The target is a DUF3455 domain-containing protein from Actinomycetes: MVDIKRKYRIGAAVAAAVLAGGLAGTPAQAAPAAPAAPSGGTVFGGTFTLPAGAPTPGDGFVVKSAYRVVAGVQEYACTDAGTWATASTPTAVLLKYGSLRAIYHYAGPRWRALDGSTLLGAVATRVPKDGTIPWLLLTTTVEKGKPGQELSNVTHISRVNTSGGVGPTGACTAGTTQKVPYGADYVFWAPTG

The starting design is a 63-residue minibinder: MRLFSYDMPEIEVMVLKKEIQSDGKPLYYVKFEAKAGISGILKVYEDKNGKIVIEVLSQERKQ

Computed backbone of the complex, before any changes:
């Protein structure tokens, strides 16, 4: 029986000092009732396979990592003209294939890993897909990151294997928004070398 | 910049349970909680063919 990090609630806070309870010999930290993230200690032997037709940056780049949307929406606004905007704003949680690391994906579009490294993307290629949002290639700029962090050497992202996310149609009331659930895999590319 | 004054982790990930599959590989039940009121429970494992499966068991989103 392995118990390990059963209760993993990090009281983020502080209470640090007054740790009540049987934390005998444990960290000075509040940390610990529960493990933080499974500290990246979990690794599966399996891999992610890039789907056929994925838009890619081409020669000189390799896949560094891939993440799956585990909860995500594309949000569309109704314009002043009473029609739905075609551009959307993402909000999503992504989980890394092969581990339990995560990314928060949000407006910009941006991707922020748990270690704080952050990318800002710009769409370079769209590949239409019936019934869902297009597959994309994006170029990226590192907004925040130190050498060795999860996203610090990423230069491109592919969005592939999409589902849902398609914006509403028809008349709408100006100023309203609609969140549309979607799925995708995000593939992160780094230069070879 | 004040616009991004939240430098705190955007997501917390917590292992609720670990099981061992018949071939010895681990299987995890995982809870995540994220900014904007998003949370969910996942089942994460490697299948017999070596494919990583990330199965969403539930999710919630604060309105």

The site is a face of the target's β-sheet carrying Val70, Val93, Leu95, Tyr104 and Arg112, bordered by loops that include Phe44, Gly46, Tyr97 and Leu100. The binder meets it mostly with side chains from its own strands. All structures and outcomes here are computed rather than measured, so real binding may differ. Each variant alters the working design, meaning the best binder so far.

Leu42, on the binder's fourth strand, rests against target Val70 and Leu95. Does p.Leu42Met leave the target bound more firmly than the starting design does?

No, the predicted hold is far weaker, and no reliable binding arrangement emerges. Methionine is also hydrophobic, so this spot may depend on leucine's shorter, branched shape.

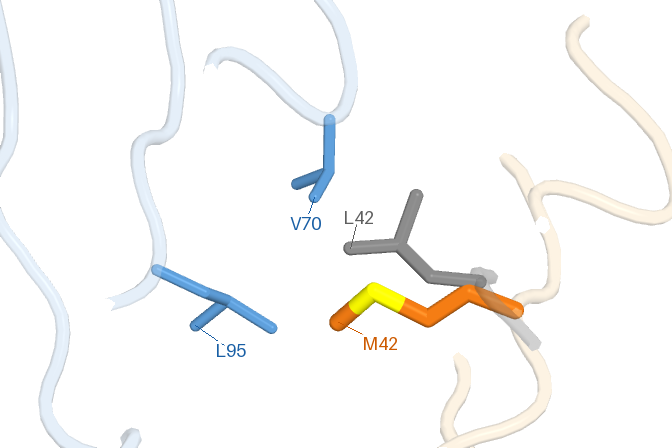
The p.Leu42Met substitution, with the old side chain gray, the new one orange, and target Val70 and Leu95 blue. Each close-up shows one of several predicted models, with close polar atoms joined by dashes; the description keeps to bonds found in a majority of the models.

Binder Ile11, on the second strand, contacts target Val93, Ala102, Ile103, Tyr104 and Leu114. Were the binder to carry p.Ile11Phe, how would it fare?

Likely far worse, with its placement on the target now uncertain. A rigid aromatic ring may be too large for a position so closely surrounded.

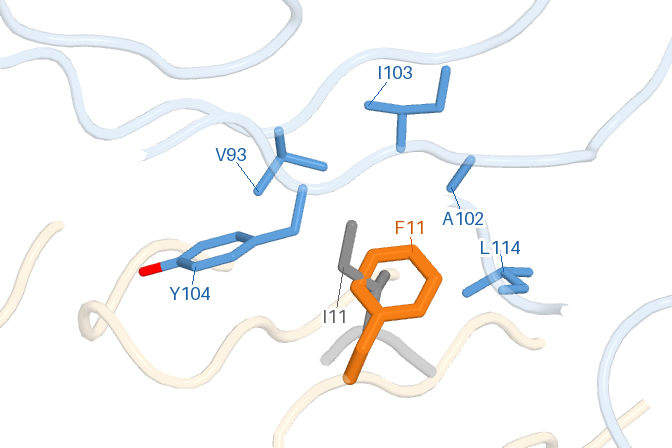
The p.Ile11Phe substitution with target Val93, Ala102, Ile103, Tyr104 and Leu114.

Asp7, on the binder's first strand, has no lasting contact with the target. Does p.Asp7Lys make the binder stickier?

Yes, it is predicted to be stickier, and this becomes the working design. Lys7 only grazes target Leu114, but the binder repositions, bringing its Phe4 against target Pro38 and its Tyr6 against target Leu100 and Arg101. The charge reversal may help indirectly, by changing how this strand sits.

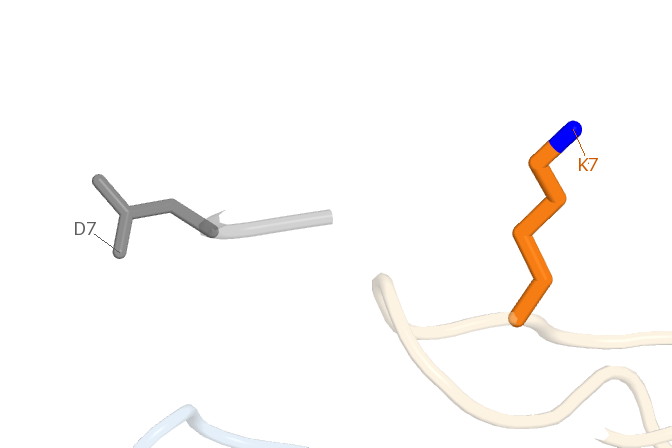
The p.Asp7Lys substitution, with no target residue near enough to draw.

Binder Lys35, on the third strand, lies against target Tyr104. Would p.Lys35Tyr give a firmer hold than the working design has?

No, the computed hold is less firm. Tyr35 finds no stable partner, although the binder moves and its Tyr6 reaches target Tyr8. Losing the fit of lysine's long chain against target Tyr104 may be the cost.

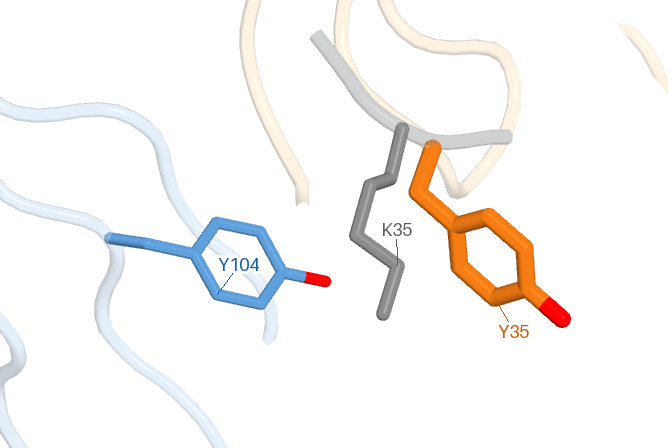
The p.Lys35Tyr substitution with target Tyr104.

Ile54, on the binder's fifth strand, nestles among target Arg68, Leu95 and Tyr97. How would a variant with p.Ile54Ala compare?

It would likely do far worse. Ala54 touches target Val70 instead. Binder Tyr6 gains target Ala102, but binder Phe4, Pro26 and Tyr28 lose target Pro38, Phe44 and Val43, respectively. A methyl group probably cannot fill the space that isoleucine occupies.

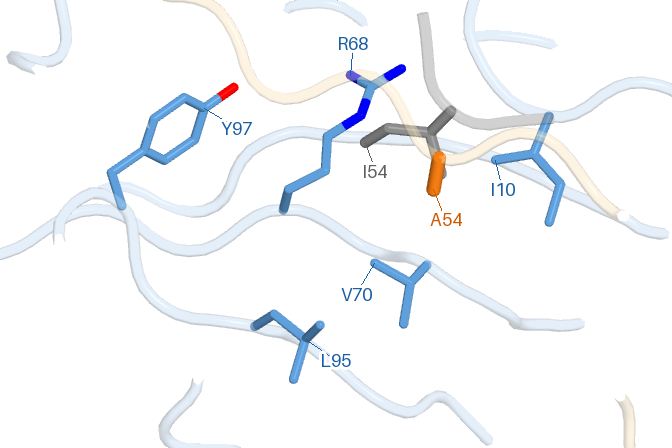
The p.Ile54Ala substitution with target Arg68, Val70, Leu95 and Tyr97.

Binder Ser5, on the first strand, makes no consistent target contact. Is the binder stickier with p.Ser5Thr?

No, it is expected to be less sticky. The binder shifts, and Thr5 likewise has no regular partner. The contacts do not explain the decline.

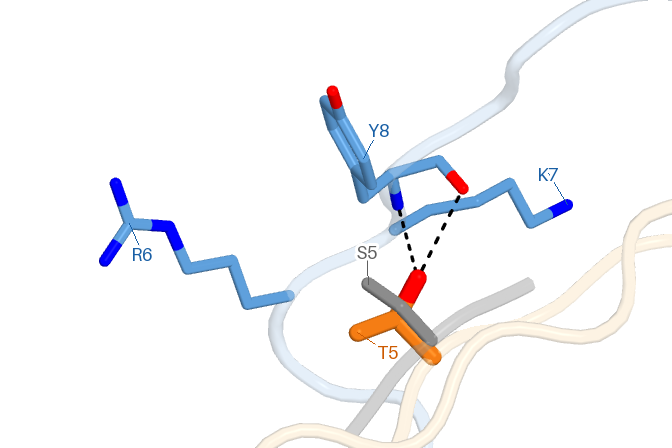
The p.Ser5Thr substitution with target Arg6, Lys7 and Tyr8.

Val15, on the binder's second strand, just brushes target Leu100. Is the target held more firmly after p.Val15Tyr?

No, far less firmly in the prediction, which yields no dependable complex. Light contact need not mean spare room, and tyrosine may crowd the nearby target loop.

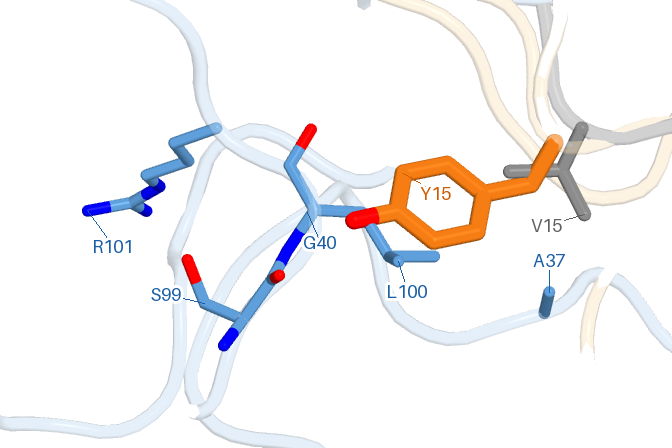
The p.Val15Tyr substitution with target Ala37, Gly40, Ser99, Leu100 and Arg101.

Binder Met8, on the first strand, meets target Arg112, Ala113 and Leu114, while binder Phe32, on the third, covers target Val70, Ala71 and Val93. How would the binder fare with both p.Met8Trp and p.Phe32Tyr?

Likely far worse, and its new contacts cannot be assigned with confidence. Tryptophan adds bulk, and tyrosine brings a hydroxyl to a nonpolar patch. Either or both could be responsible.

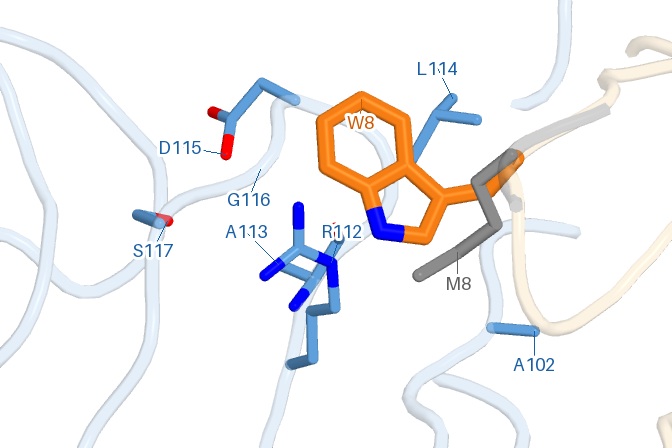
The p.Met8Trp substitution with target residues including Ala102, Arg112, Ala113 and Leu114.

Val56, on the binder's fifth strand, leans on target Val70. Does p.Val56Phe make the binder stickier?

No, it is predicted to be much less sticky, with no well-defined position on the target. The ring may hold apart surfaces that valine allows to meet.

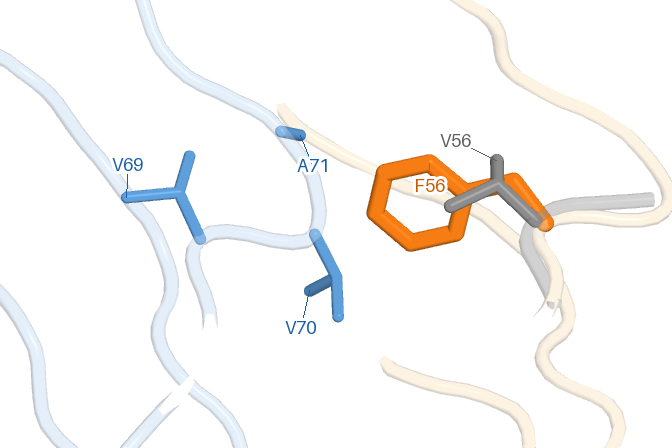
The p.Val56Phe substitution with target Val69, Val70 and Ala71.

Binder Val13, on the second strand, makes faint contact with target Leu100 and Ala102. Does p.Val13Met tighten the hold on the target?

No, the modelled hold is about as firm, so Val13 stays. Met13 reaches target Leu95, binder Ile38 and Ile52 gain target Thr91 and Gly98, respectively, and binder Ile54 forms a backbone hydrogen bond with target Phe44. Meanwhile, the binder's first strand loses contacts with target Pro38, Arg101 and Ala113. The gains and losses plausibly cancel.

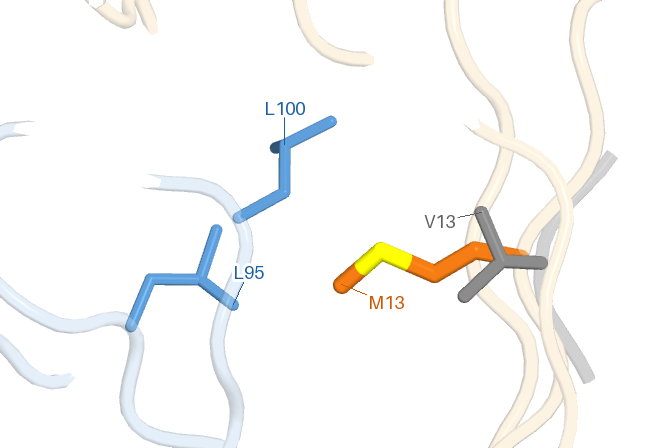
The p.Val13Met substitution with target Leu95 and Leu100.

Binder Lys35 still lies against target Tyr104. Were the binder to carry p.Lys35Arg, how would it compare with the working design?

Likely worse. The binder shifts and its Glu46 meets target Gly45, but Arg35 only skims target Tyr104. Both arginine and tyrosine weaken the contact with that ring, suggesting that lysine's shape matters and positive charge alone is insufficient.

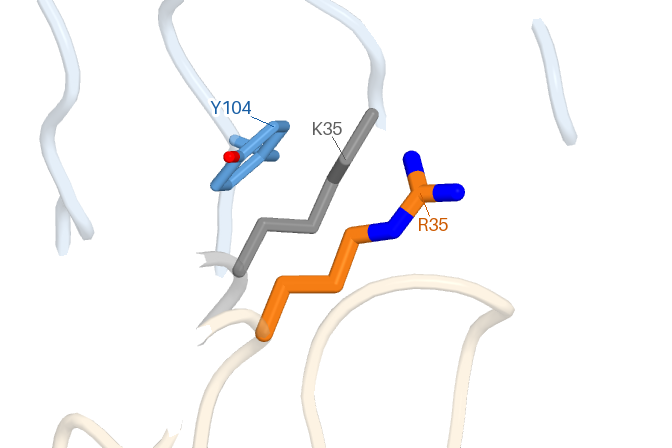
The p.Lys35Arg substitution with target Tyr104.

Ala34, on the binder's third strand, lightly touches target Val93 and Tyr104. Would p.Ala34Lys make for a stickier binder?

No, the expected binding is far weaker, and no convincing arrangement appears. There may be little room for a long, charged side chain beside these largely nonpolar groups.

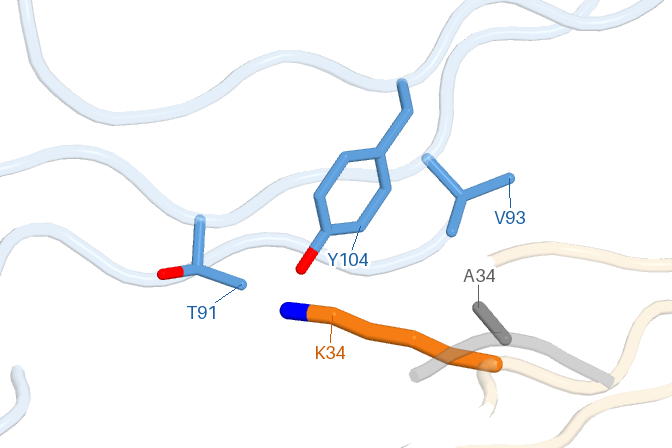
The p.Ala34Lys substitution with target Thr91, Val93 and Tyr104.

Binder Ile52, on the fifth strand, sits against target loop residues Phe44, Gly46 and Tyr97. Does p.Ile52Asn leave the target more firmly bound?

Yes, the predicted hold is firmer, and the substitution joins p.Asp7Lys in the working design. Asn52 hydrogen-bonds to the backbone of target Gly46, pairs its own backbone with that of target Thr47, and contacts target Tyr97 and Gly98. As the binder resettles, its Gly50 and Lys51 form hydrogen bonds with target Thr47 and Thr49, respectively. A small polar residue probably suits the exposed backbone of these loops.

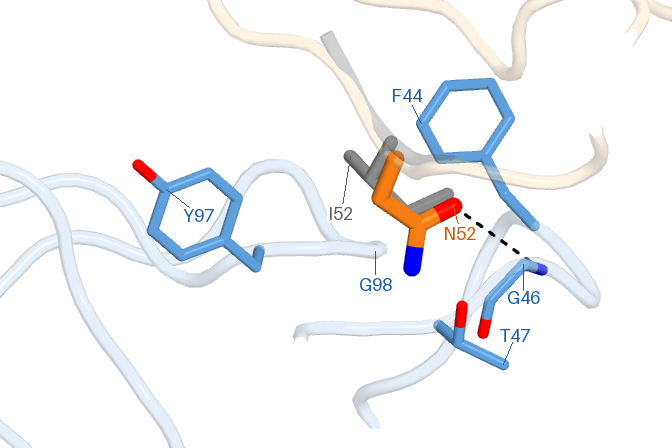
The p.Ile52Asn substitution with target Phe44, Gly46, Thr47, Tyr97 and Gly98.

Binder Met8 now rests on target Ala113 and Leu114. How would the binder fare with p.Met8Phe?

Likely on par with the working design, which keeps Met8. Despite some movement of the binder, Phe8 has the same partners, so either hydrophobic side chain seems able to cover this patch.

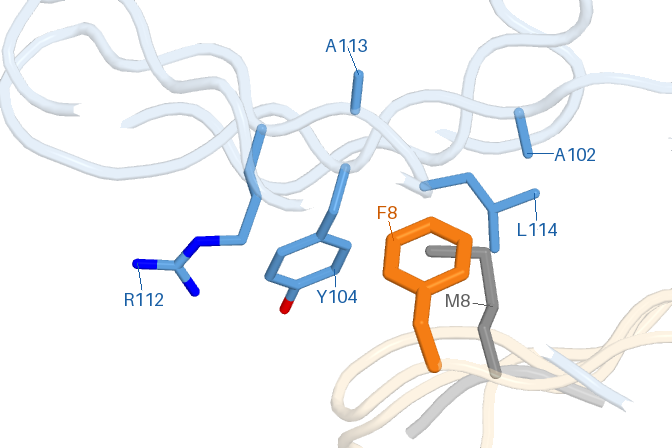
The p.Met8Phe substitution with target Ala102, Tyr104, Arg112, Ala113 and Leu114.

Glu55, on the binder's fifth strand, has no persistent target partner. Does p.Glu55Trp make the binder stickier?

No, it is computed to be less sticky. The binder moves, but Trp55 establishes no lasting contact either, leaving the cause unclear.

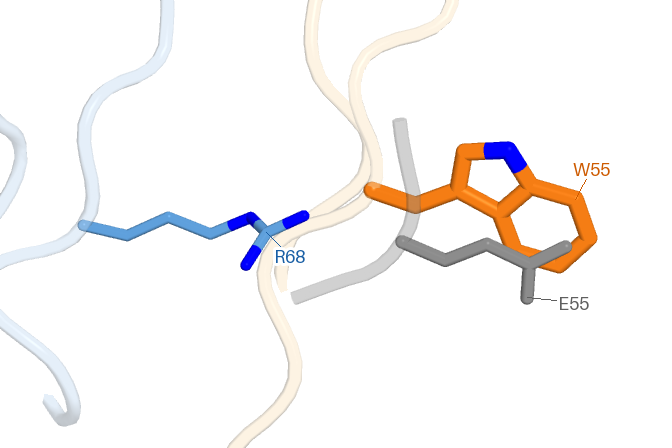
The p.Glu55Trp substitution with target Arg68.

Binder Phe32 covers target Val70, Ala71 and Val93, while binder Arg61, on the fifth strand, grazes target Val73 and Lys179. Do p.Phe32Val and p.Arg61Val together give a firmer hold?

Yes, the predicted hold is firmer, and both enter the working design. Val32 retains target Val70 and Val93, and Val61 fits against target Val73, Lys179 and Pro181. The binder shifts: its Ala36 meets target Thr91 and hydrogen-bonds through its backbone to target Lys179, and its Ile38 reaches target Ala71. Binder Ile11 loses target Ala102, and binder Gln59 loses a hydrogen bond to target Val70. Compact valines, which favor strands, may let the sheets sit closer, but neither substitution can be credited alone.

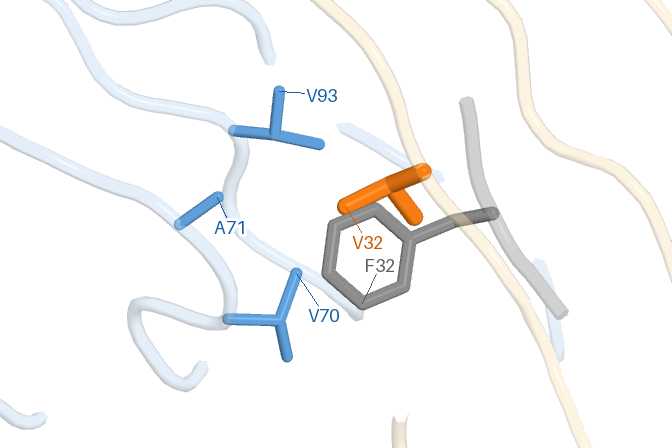
The p.Phe32Val substitution with target Val70, Ala71 and Val93.

Binder Lys18, on the second strand, lacks a regular partner, whereas binder Asn52 engages target Gly46, Thr47, Tyr97 and Gly98. How would a variant carrying p.Lys18Arg and p.Asn52Ser compare?

Likely about level, and neither substitution is kept. Arg18 also lacks a partner. Ser52 preserves the backbone pairing with target Thr47 and hydrogen-bonds to the backbone of target Gly98 instead of Gly46, while binder Glu46 settles against target Gly45. Serine may do much the same job as asparagine, though it is not tested alone.

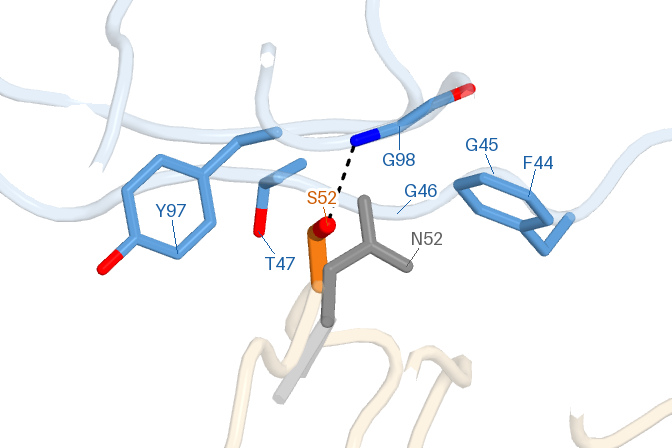
The p.Asn52Ser substitution with target Phe44, Gly45, Gly46, Thr47, Tyr97 and Gly98.

Arg2, in a loop at the binder's N-terminus, makes no sustained target contact. Is the binder stickier with p.Arg2Val?

No, it is predicted to be about equally sticky, so Arg2 remains. The binder shifts, but Val2 also stays unengaged, as fits a position outside the interface.

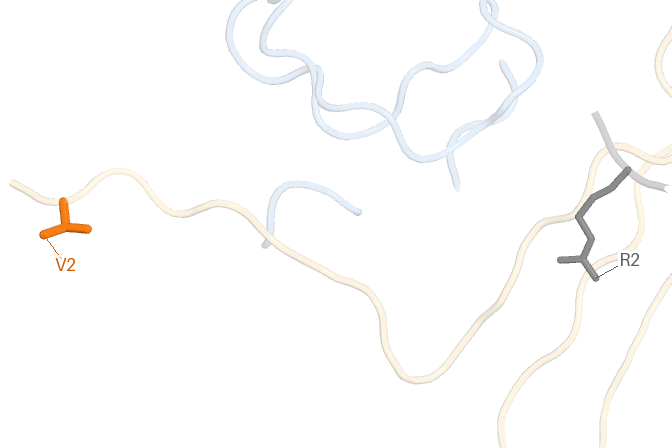
The p.Arg2Val substitution, with no target residue near enough to draw.

The best design overall carries p.Asp7Lys, p.Phe32Val, p.Ile52Asn and p.Arg61Val. It is predicted to be far better than the start, and its interface is modelled with confidence.

Its sequence is: MRLFSYKMPEIEVMVLKKEIQSDGKPLYYVKVEAKAGISGILKVYEDKNGKNVIEVLSQEVKQ

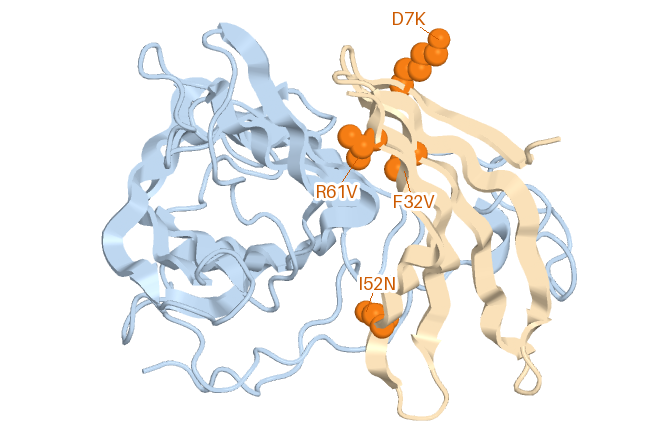
The final complex, with the target pale blue, the binder pale orange, and side chains that differ from the start as orange spheres.

Against this target, the predictions favor a core of branched aliphatic side chains. Binder Ile11 meets target Val93 and Tyr104, binder Leu42 and Val56 meet target Val70, and binder Ile54 sits among target Arg68, Leu95 and Tyr97. Valines at binder positions 32 and 61, favored as a pair, carry this surface from target Val70 to Pro181.

Around the core, they favor a small polar residue at binder position 52, asparagine or perhaps serine, to bond with the target's loop backbone. Methionine or phenylalanine serves at binder position 8, beside target Leu114, and lysine is preferred at 7 and 35, although neither is a main contact in the final complex. Binder Glu10 forms a salt bridge with target Arg112, and binder Pro26 and Tyr28 cover target Phe44, but no variant tests these positions.

The predictions argue against aromatic bulk at binder positions 11, 15 and 56, lysine at 34, methionine at 42 and alanine at 54. Even without lasting target contact, threonine at 5 and tryptophan at 55 are disfavored. Above all, they favor side chains whose size and shape match the target's sheet, with hydrogen bonds along its edges.